Scientist: The target is a C-type lectin domain-containing protein from Neognathae.

Target sequence: LINSSLFDKTCYFFSSTTKPWLGAKEFCANFNSHLAIVNTEQENKFLANHIMDNRVFWLGLTDMHTEGNWQWVDGSILSLAFWNSGEPNNVGHEGEDCATIYSSGRWNDATCSNAETWVCERSC

Starting minibinder sequence: RRVEALSEVQNSGDPDLIIDALEALVEEYRESDDSEMRSLVFQVEFMVGEFAEDIEGNEEILEERRRFAREAQARLDELLAQ

Predicted complex (target, then binder):
Amino acid sequence: LINSSLFDKTCYFFSSTTKPWLGAKEFCANFNSHLAIVNTEQENKFLANHIMDNRVFWLGLTDMHTEGNWQWVDGSILSLAFWNSGEPNNVGHEGEDCATIYSSGRWNDATCSNAETWVCERSC
Amino acid sequence: RRVEALSEVQNSGDPDLIIDALEALVEEYRESDDSEMRSLVFQVEFMVGEFAEDIEGNEEILEERRRFAREAQARLDELLAQ
Repeated sequence: LINSSLFDKTCYFFSSTTKPWLGAKEFCANFNSHLAIVNTEQENKFLANHIMDNRVFWLGLTDMHTEGNWQWVDGSILSLAFWNSGEPNNVGHEGEDCATIYSSGRWNDATCSNAETWVCERSC
Repeated sequence: RRVEALSEVQNSGDPDLIIDALEALVEEYRESDDSEMRSLVFQVEFMVGEFAEDIEGNEEILEERRRFAREAQARLDELLAQ
């Protein structure tokens, strides 16, 4: 995981352990960073290329404030998306859903209380 | 050299010494003008924070710390050779 994680003057941290989405968000905040926000296809590919196994990583994207309305942690509205086929789905009760990214570059929604690895980003 | 000291600590297997050496790397290079060095420092800082609460004696986590330390040393050596 000590590959260059610099893309367009942004540094990324890919965790080795797992946390619920809110725990991951707080971890990033403790280091003056935030969960990764994907602004471009090139950024999405960069993140995906750093995932070398079958683990999924939390992105800074959730619909917990208003179900069905996905919002990045900086408050911006989701426009560019890379959802896996059939995602996001709302197969359970209304609840907190958060986005994960796979090594394929595709995204899934998952219950925010699940423990997953995560990506922090910060200008560096 | 400080680089040699980090390498020697990595091989000790003592998790506290490994963490101390990684923290020293962060402090020494935090304000580097080289963006790739800042990226390494970023990675090291977060990994140290991630493992700060890990349970002592967990062999899988200890091996991950050792692997991380070896990779950080290798990247540091590469950057300093530029």

Colleague: All structures and effects on binding here are a model's predictions, presumably reasonable but not measured.

Scientist: What does F46G in the binder do to affinity for the target?

Colleague: It raises predicted affinity, and this mutant becomes the current lead. Phe46, in binder helix 2, rests against the target's Phe13, Phe27, Phe31, Ser33 and Cys120, whereas glycine only grazes Phe13 and Phe27. The binder repositions: its Gln10 reaches target Ser16 and the Phe14 backbone, and its Ser35 meets target Leu6, while its Met47, Phe68 and Arg75 lose contacts. Removing the ring may let the helix settle more comfortably.

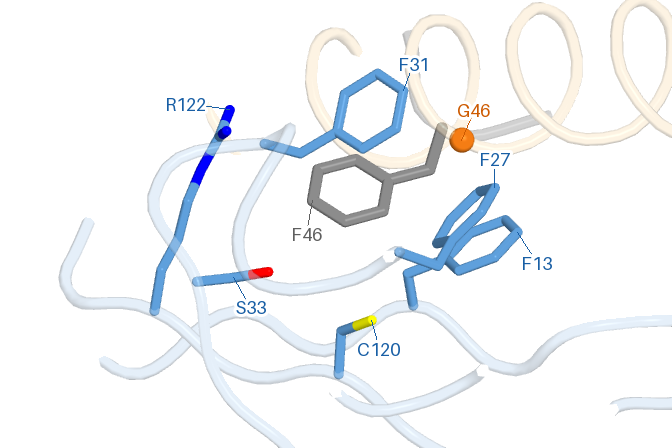
F46G near target Phe13, Phe27 and Phe31, with the old side chain gray, the new one orange and target residues blue. In every panel, a dashed line is a polar contact in that particular model; the text goes by what most predictions agree on, which may be fewer bonds.

Scientist: Quick check on S39Q with F42Y: gain, loss, or wash?

Colleague: A large predicted loss, with no reliable placement of the binder. In the current lead's helix 2, Ser39 touches target Cys11, and Phe42 nestles among target residues including Tyr12, Phe13, Cys120 and Arg122. A longer side chain or an added hydroxyl might crowd this patch, but either substitution could be responsible.

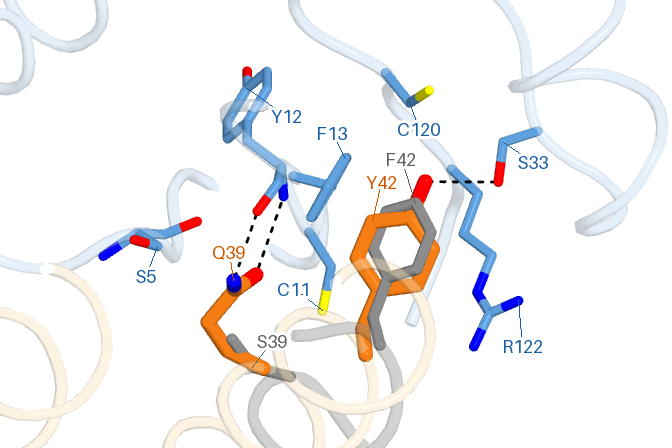
S39Q and F42Y with target Cys11, Tyr12, Phe13 and Arg122.

Scientist: Is Q43K predicted to strengthen or weaken binding?

Colleague: Neither; predicted binding stays about the same, and the current lead stays. Gln43 in binder helix 2 hydrogen-bonds to the target's Tyr12 backbone, while lysine just brushes target Ser5 and Phe13. That bond appears dispensable.

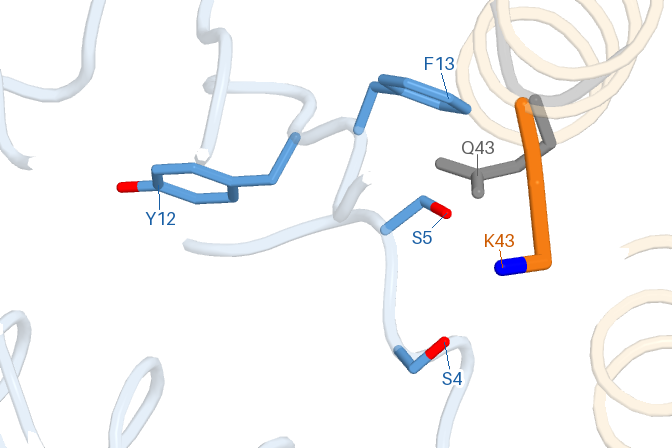
Q43K with target Ser5, Tyr12 and Phe13.

Scientist: What does E50D do to affinity?

Colleague: It's predicted to reduce it. Glu50 in binder helix 2 hydrogen-bonds to the backbones and side chains of target Ser16 and Thr17. Aspartate keeps those bonds and the contact with target Phe13, but trades packing against Ser15 and Phe27 for Thr17. Binder Ser35 also leaves target Leu6. Glutamate's extra methylene probably lets it bond and pack well at once.

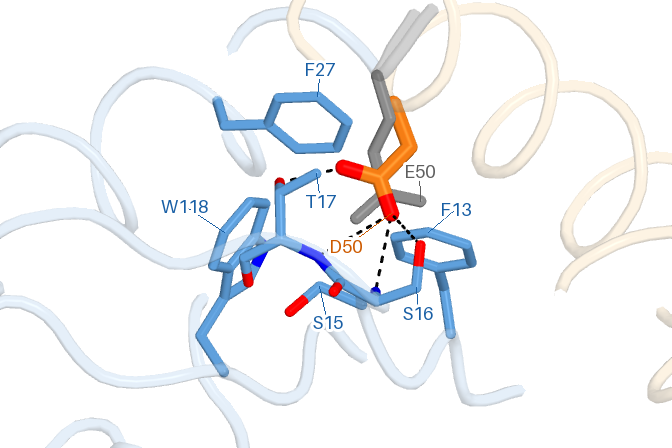
E50D with target Ser15, Ser16, Thr17 and Phe27.

Scientist: And S39L: gain, loss, or wash?

Colleague: A large computed loss. Leucine touches target Cys11 just as serine does, but the binder moves and its Ser35 loses target Leu6. This spot seems to have room only for something small, which would also fit the glutamine-containing mutant.

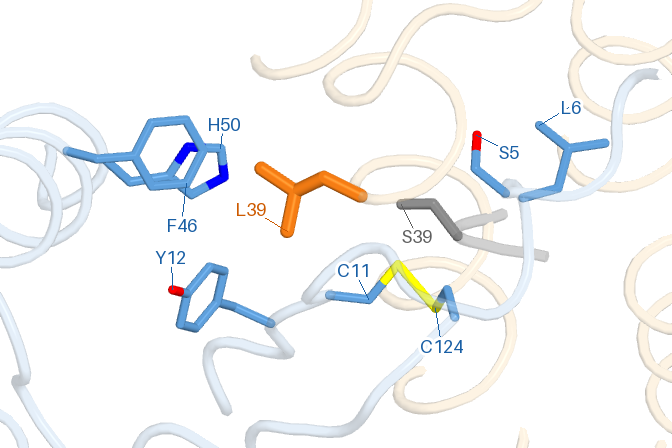
S39L with target Ser5, Leu6 and Cys11.

Scientist: Should Y29F with E53F strengthen or weaken binding?

Colleague: The pair is predicted to weaken it. Position 29, in binder helix 1, has no lasting target contact with either residue. Glu53 in helix 2 forms a salt bridge with target Lys19 and lies against target Phe27, and phenylalanine does neither. Losing the charge pair is a plausible cause, though Y29F could matter within the binder.

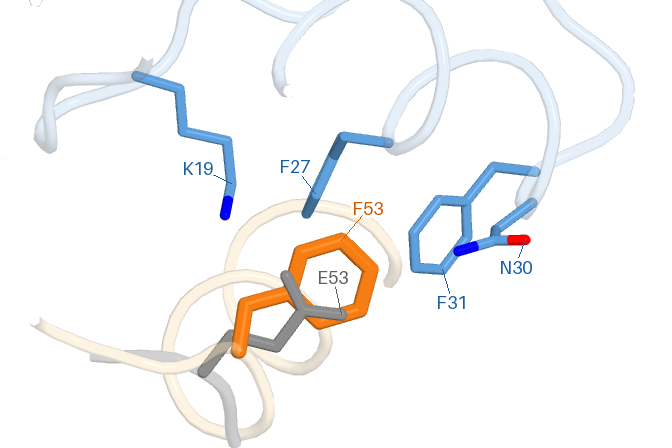
E53F with target Lys19 and Phe27.

Scientist: What do Q43A and E45L together do to affinity?

Colleague: They reduce modelled affinity. Alanine gives up the bond to the target's Tyr12 backbone. Glu45, in binder helix 2, pairs with target Arg122 and leans on target Phe31, while leucine loses the salt bridge and only skims the ring. A new hydrogen bond from binder Asp77 to target Asn32 doesn't compensate. Since Q43K is tolerated, I suspect E45L, but it isn't isolated.

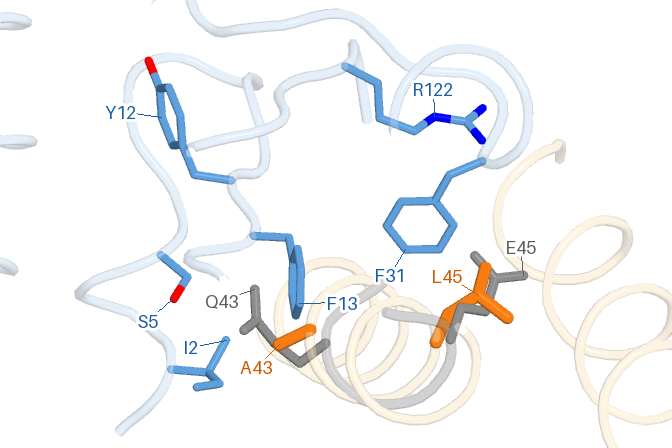
Q43A and E45L with target Tyr12, Phe31 and Arg122.

Scientist: Is V41T a gain, a loss, or a wash?

Colleague: A predicted loss. Val41 in binder helix 2 hardly reaches target Arg122, and threonine makes no consistent contact. Binder Gln43 gains target Phe13 while binder Ser35 loses target Leu6. The contacts explain little; perhaps a polar group disturbs the binder's own packing.

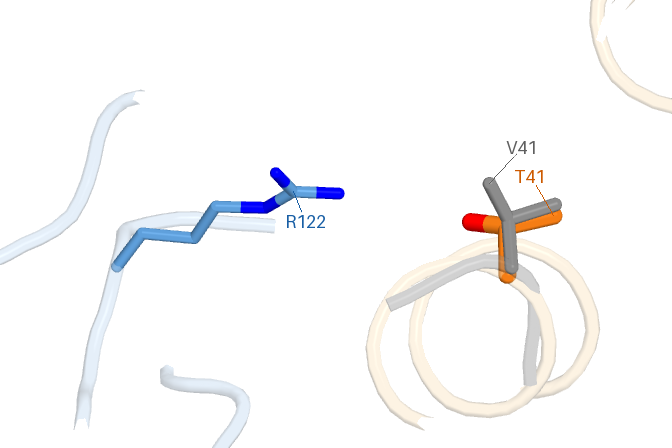
V41T with target Arg122.

Scientist: Is R38I expected to strengthen or weaken binding?

Colleague: It's expected to weaken it. Arg38 in binder helix 2 lies against Cys124, the target's last residue, whereas isoleucine only grazes that cysteine and Cys11. Again binder Gln43 gains target Phe13 and binder Ser35 loses target Leu6. A long, positive side chain may suit the chain end better than a short, branched one.

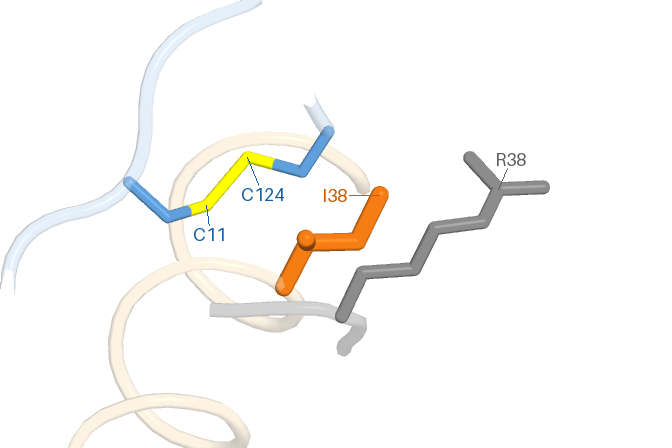
R38I with target Cys11 and Cys124.

Scientist: What happens to affinity with L40I and E45P?

Colleague: Predicted affinity falls sharply, and no trustworthy bound arrangement emerges. In the current lead, Leu40 contacts target Leu1 and Asn3, and Glu45 holds target Phe31 and Arg122. Proline cannot form the salt bridge and probably distorts helix 2, where both substitutions sit, though L40I may contribute.

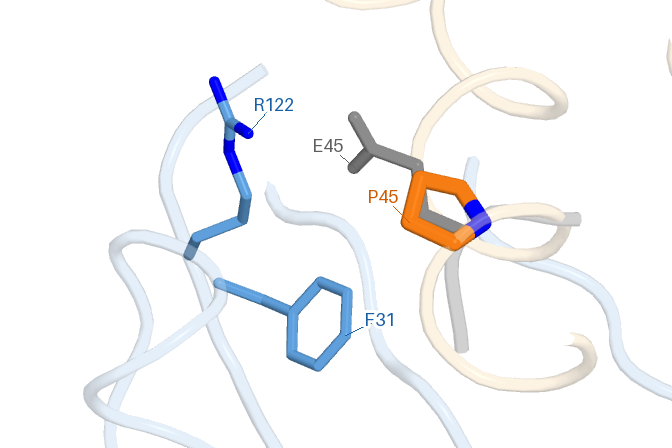
E45P with target Phe31 and Arg122.

Scientist: Quick check on G13D with E71Q: gain, loss, or wash?

Colleague: A predicted gain, so both join F46G in the current lead. Binder loop position 13 has no stable target contact before or after. In helix 3, Glu71 has none either, but Gln71 settles against target Ile2. The binder shifts: its Phe68 regains Ile2, its Glu36 hydrogen-bonds to target Ser4, and its Gln43 to the target's Asn3 backbone, while its Gln10 lets go. A neutral amide may sit more easily beside hydrophobic Ile2, but the credit belongs to the pair.

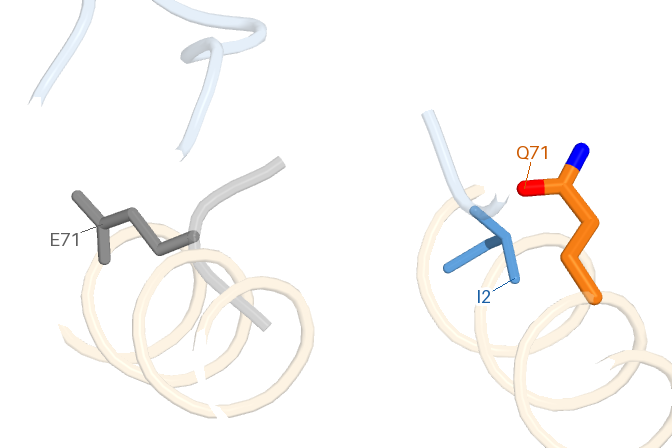
E71Q with target Ile2, the old binder overlaid on the new pose.

Scientist: Would A72G strengthen or weaken binding?

Colleague: It's predicted to weaken it greatly. Ala72 in binder helix 3 only brushes target Ile2, yet with glycine that touch disappears, and binder Phe68 and Gln71 lose Ile2 too. Binder Gln43 switches its bonding from target Asn3 to Ser5 and Tyr12. Flexible glycine may loosen the helix that presents these Ile2 contacts.

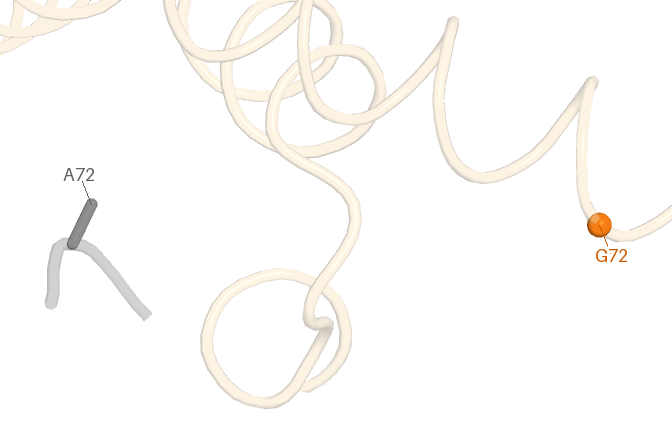
A72G, with the old binder overlaid on the new pose and no target residue near enough to draw.

Scientist: What does R75Y do to affinity?

Colleague: It lowers computed affinity. Arg75 in binder helix 3 rests on target Ile2. Tyrosine keeps that contact, adds target Asn3 and hydrogen-bonds to the Ser4 backbone, while binder Gln43 leaves the target's Asn3 backbone for Tyr12 and Phe13. The added contacts don't explain the decline; the ring may disturb how the target's first residues lie.

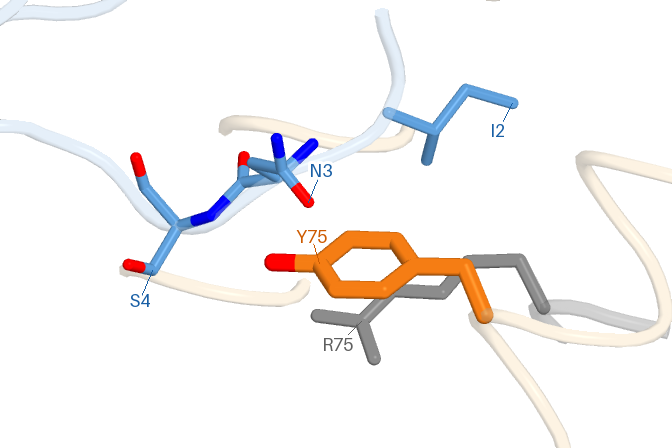
R75Y with target Ile2, Asn3 and Ser4.

Scientist: F68V: gain, loss, or wash?

Colleague: A modelled loss. Phe68 in binder helix 3 presses against target Ile2, and valine is apparently too short to do so. Binder Gln71 also loses Ile2, and hydrogen bonds from binder Gln43 to target Asn3 and from binder Glu50 to the target's Ser16 side chain disappear. The large hydrophobic ring probably helps hold Ile2 in place.

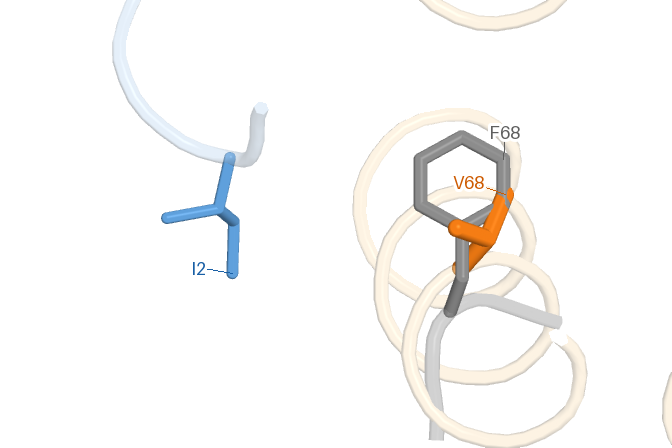
F68V with target Ile2.

Scientist: Is Q43M predicted to strengthen or weaken binding?

Colleague: Neither; predicted binding is about level, so the current lead keeps glutamine. Gln43 hydrogen-bonds to the backbone of target Ile2 and Asn3 and touches Ile2 and Ser5. Methionine keeps only the Ile2 packing. Binder Met47 gains target Phe13, and binder Glu36 loses its bond to target Ser4. Hydrophobic contact may offset the missing hydrogen bonds.

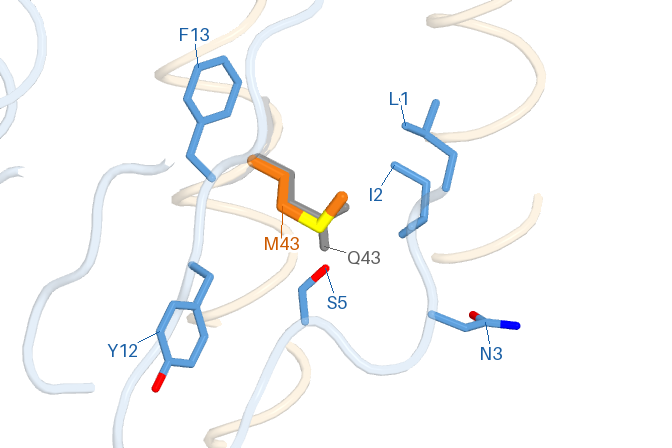
Q43M with target Ile2, Asn3, Ser5 and Phe13.

Scientist: How does E50Y affect affinity?

Colleague: It's predicted to reduce it. Tyrosine merely rests on target Thr17, giving up glutamate's hydrogen bonds to Ser16 and Thr17 and its packing against Phe13, Ser15 and Phe27. Binder Ser35 and Glu36 lose contacts as well. Together with E50D, this suggests that the target loop prefers a carboxylate to accept its hydrogen bonds, presented at glutamate's length.

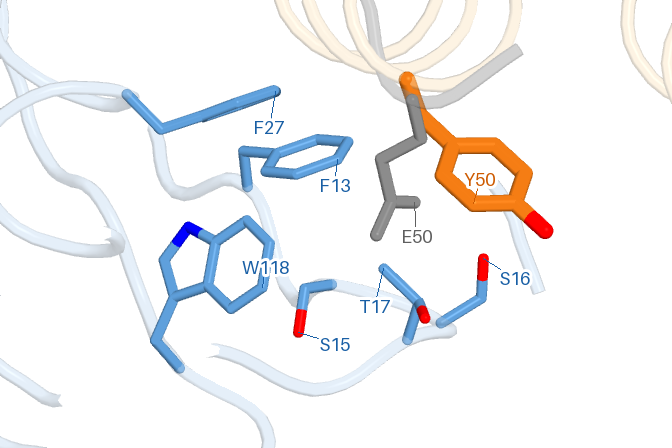
E50Y with target Phe13, Ser16, Thr17 and Phe27.

Scientist: Quick check on A72P: gain, loss, or wash?

Colleague: A large predicted loss. Proline loses alanine's light touch on target Ile2. Further away, binder Ser35 and Glu36 come off target Leu6, and binder Gln43 loses its bond to target Asn3. Like glycine, proline is poorly suited to the middle of a helix, so a disturbed helix 3 could explain both.

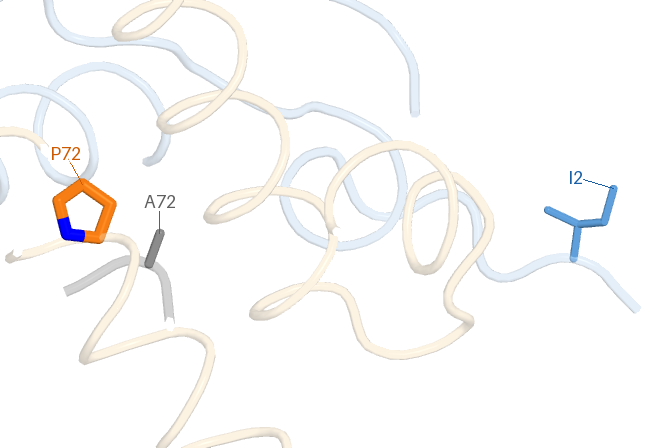
A72P with target Ile2.

Scientist: Should S35L with A72E strengthen or weaken binding?

Colleague: The prediction is much weaker binding. Leucine in binder helix 2 keeps serine's contact with target Leu6. Glu72 makes no lasting target contact, and binder Phe68 and Gln71 both lose target Ile2. That resembles A72G and suggests position 72 needs to be both small and helix-friendly, although S35L can't be cleared.

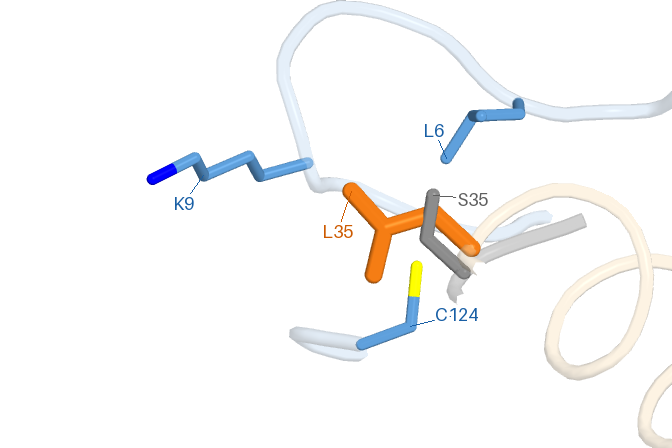
S35L with target Leu6, Lys9 and Cys124.

Scientist: What does E64R do to affinity?

Colleague: It raises predicted affinity, making this mutant the current lead. Glu64 in binder helix 3 just skims target Ser16, and arginine skims both Ser16 and Thr17. Binder Glu50 also gains packing against Ser16. These small changes don't fully explain the gain, but replacing a negative charge near Glu50 with a positive one might steady it against the loop.

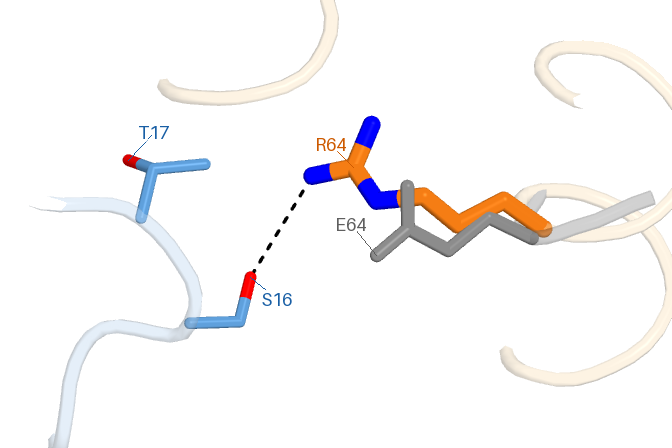
E64R with target Ser16 and Thr17.

Scientist: Which design is best overall?

Colleague: The one carrying G13D, F46G, E64R and E71Q. It is predicted to bind far better than the starting design, with a confidently modelled interface.

Its sequence is: RRVEALSEVQNSDDPDLIIDALEALVEEYRESDDSEMRSLVFQVEGMVGEFAEDIEGNEEILERRRRFARQAQARLDELLAQ

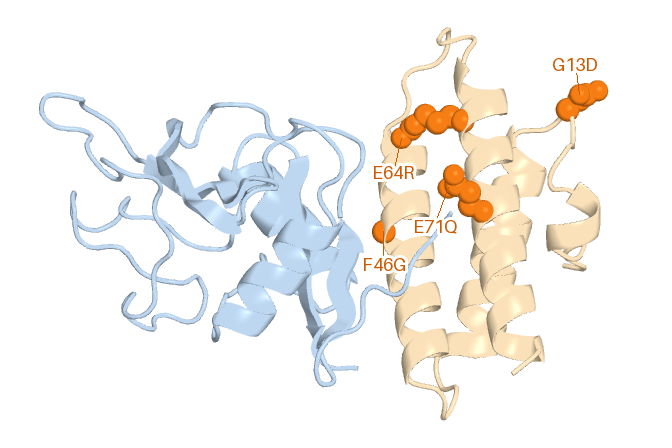
The whole final complex, with the target pale blue, the binder pale orange and side chains that differ from the start as orange spheres.

Scientist: So what does this target want from a binder?

Colleague: The predictions favor an interface carried by binder helix 2. Phe42 fills the patch around target Tyr12, Phe13 and Cys120, and Glu50 supplies the charge and reach for the target's Ser16 and Thr17 loop. Binder Glu45 and Glu53 pair with target Arg122 and Lys19, and binder Arg38 reaches target Cys124. Small residues are favored at binder positions 39 and 46, and valine over threonine at 41, while 43 tolerates other long side chains.

On helix 3, they favor Phe68, Gln71 and Arg75 gathered around target Ile2, with alanine at binder position 72 and arginine at 64. They argue against adding bulk at 39, shortening Glu50 or making it aromatic, and putting glycine or proline at 72. Less certainly, because those substitutions come in pairs, they also argue against replacing Phe42 or giving up either salt bridge.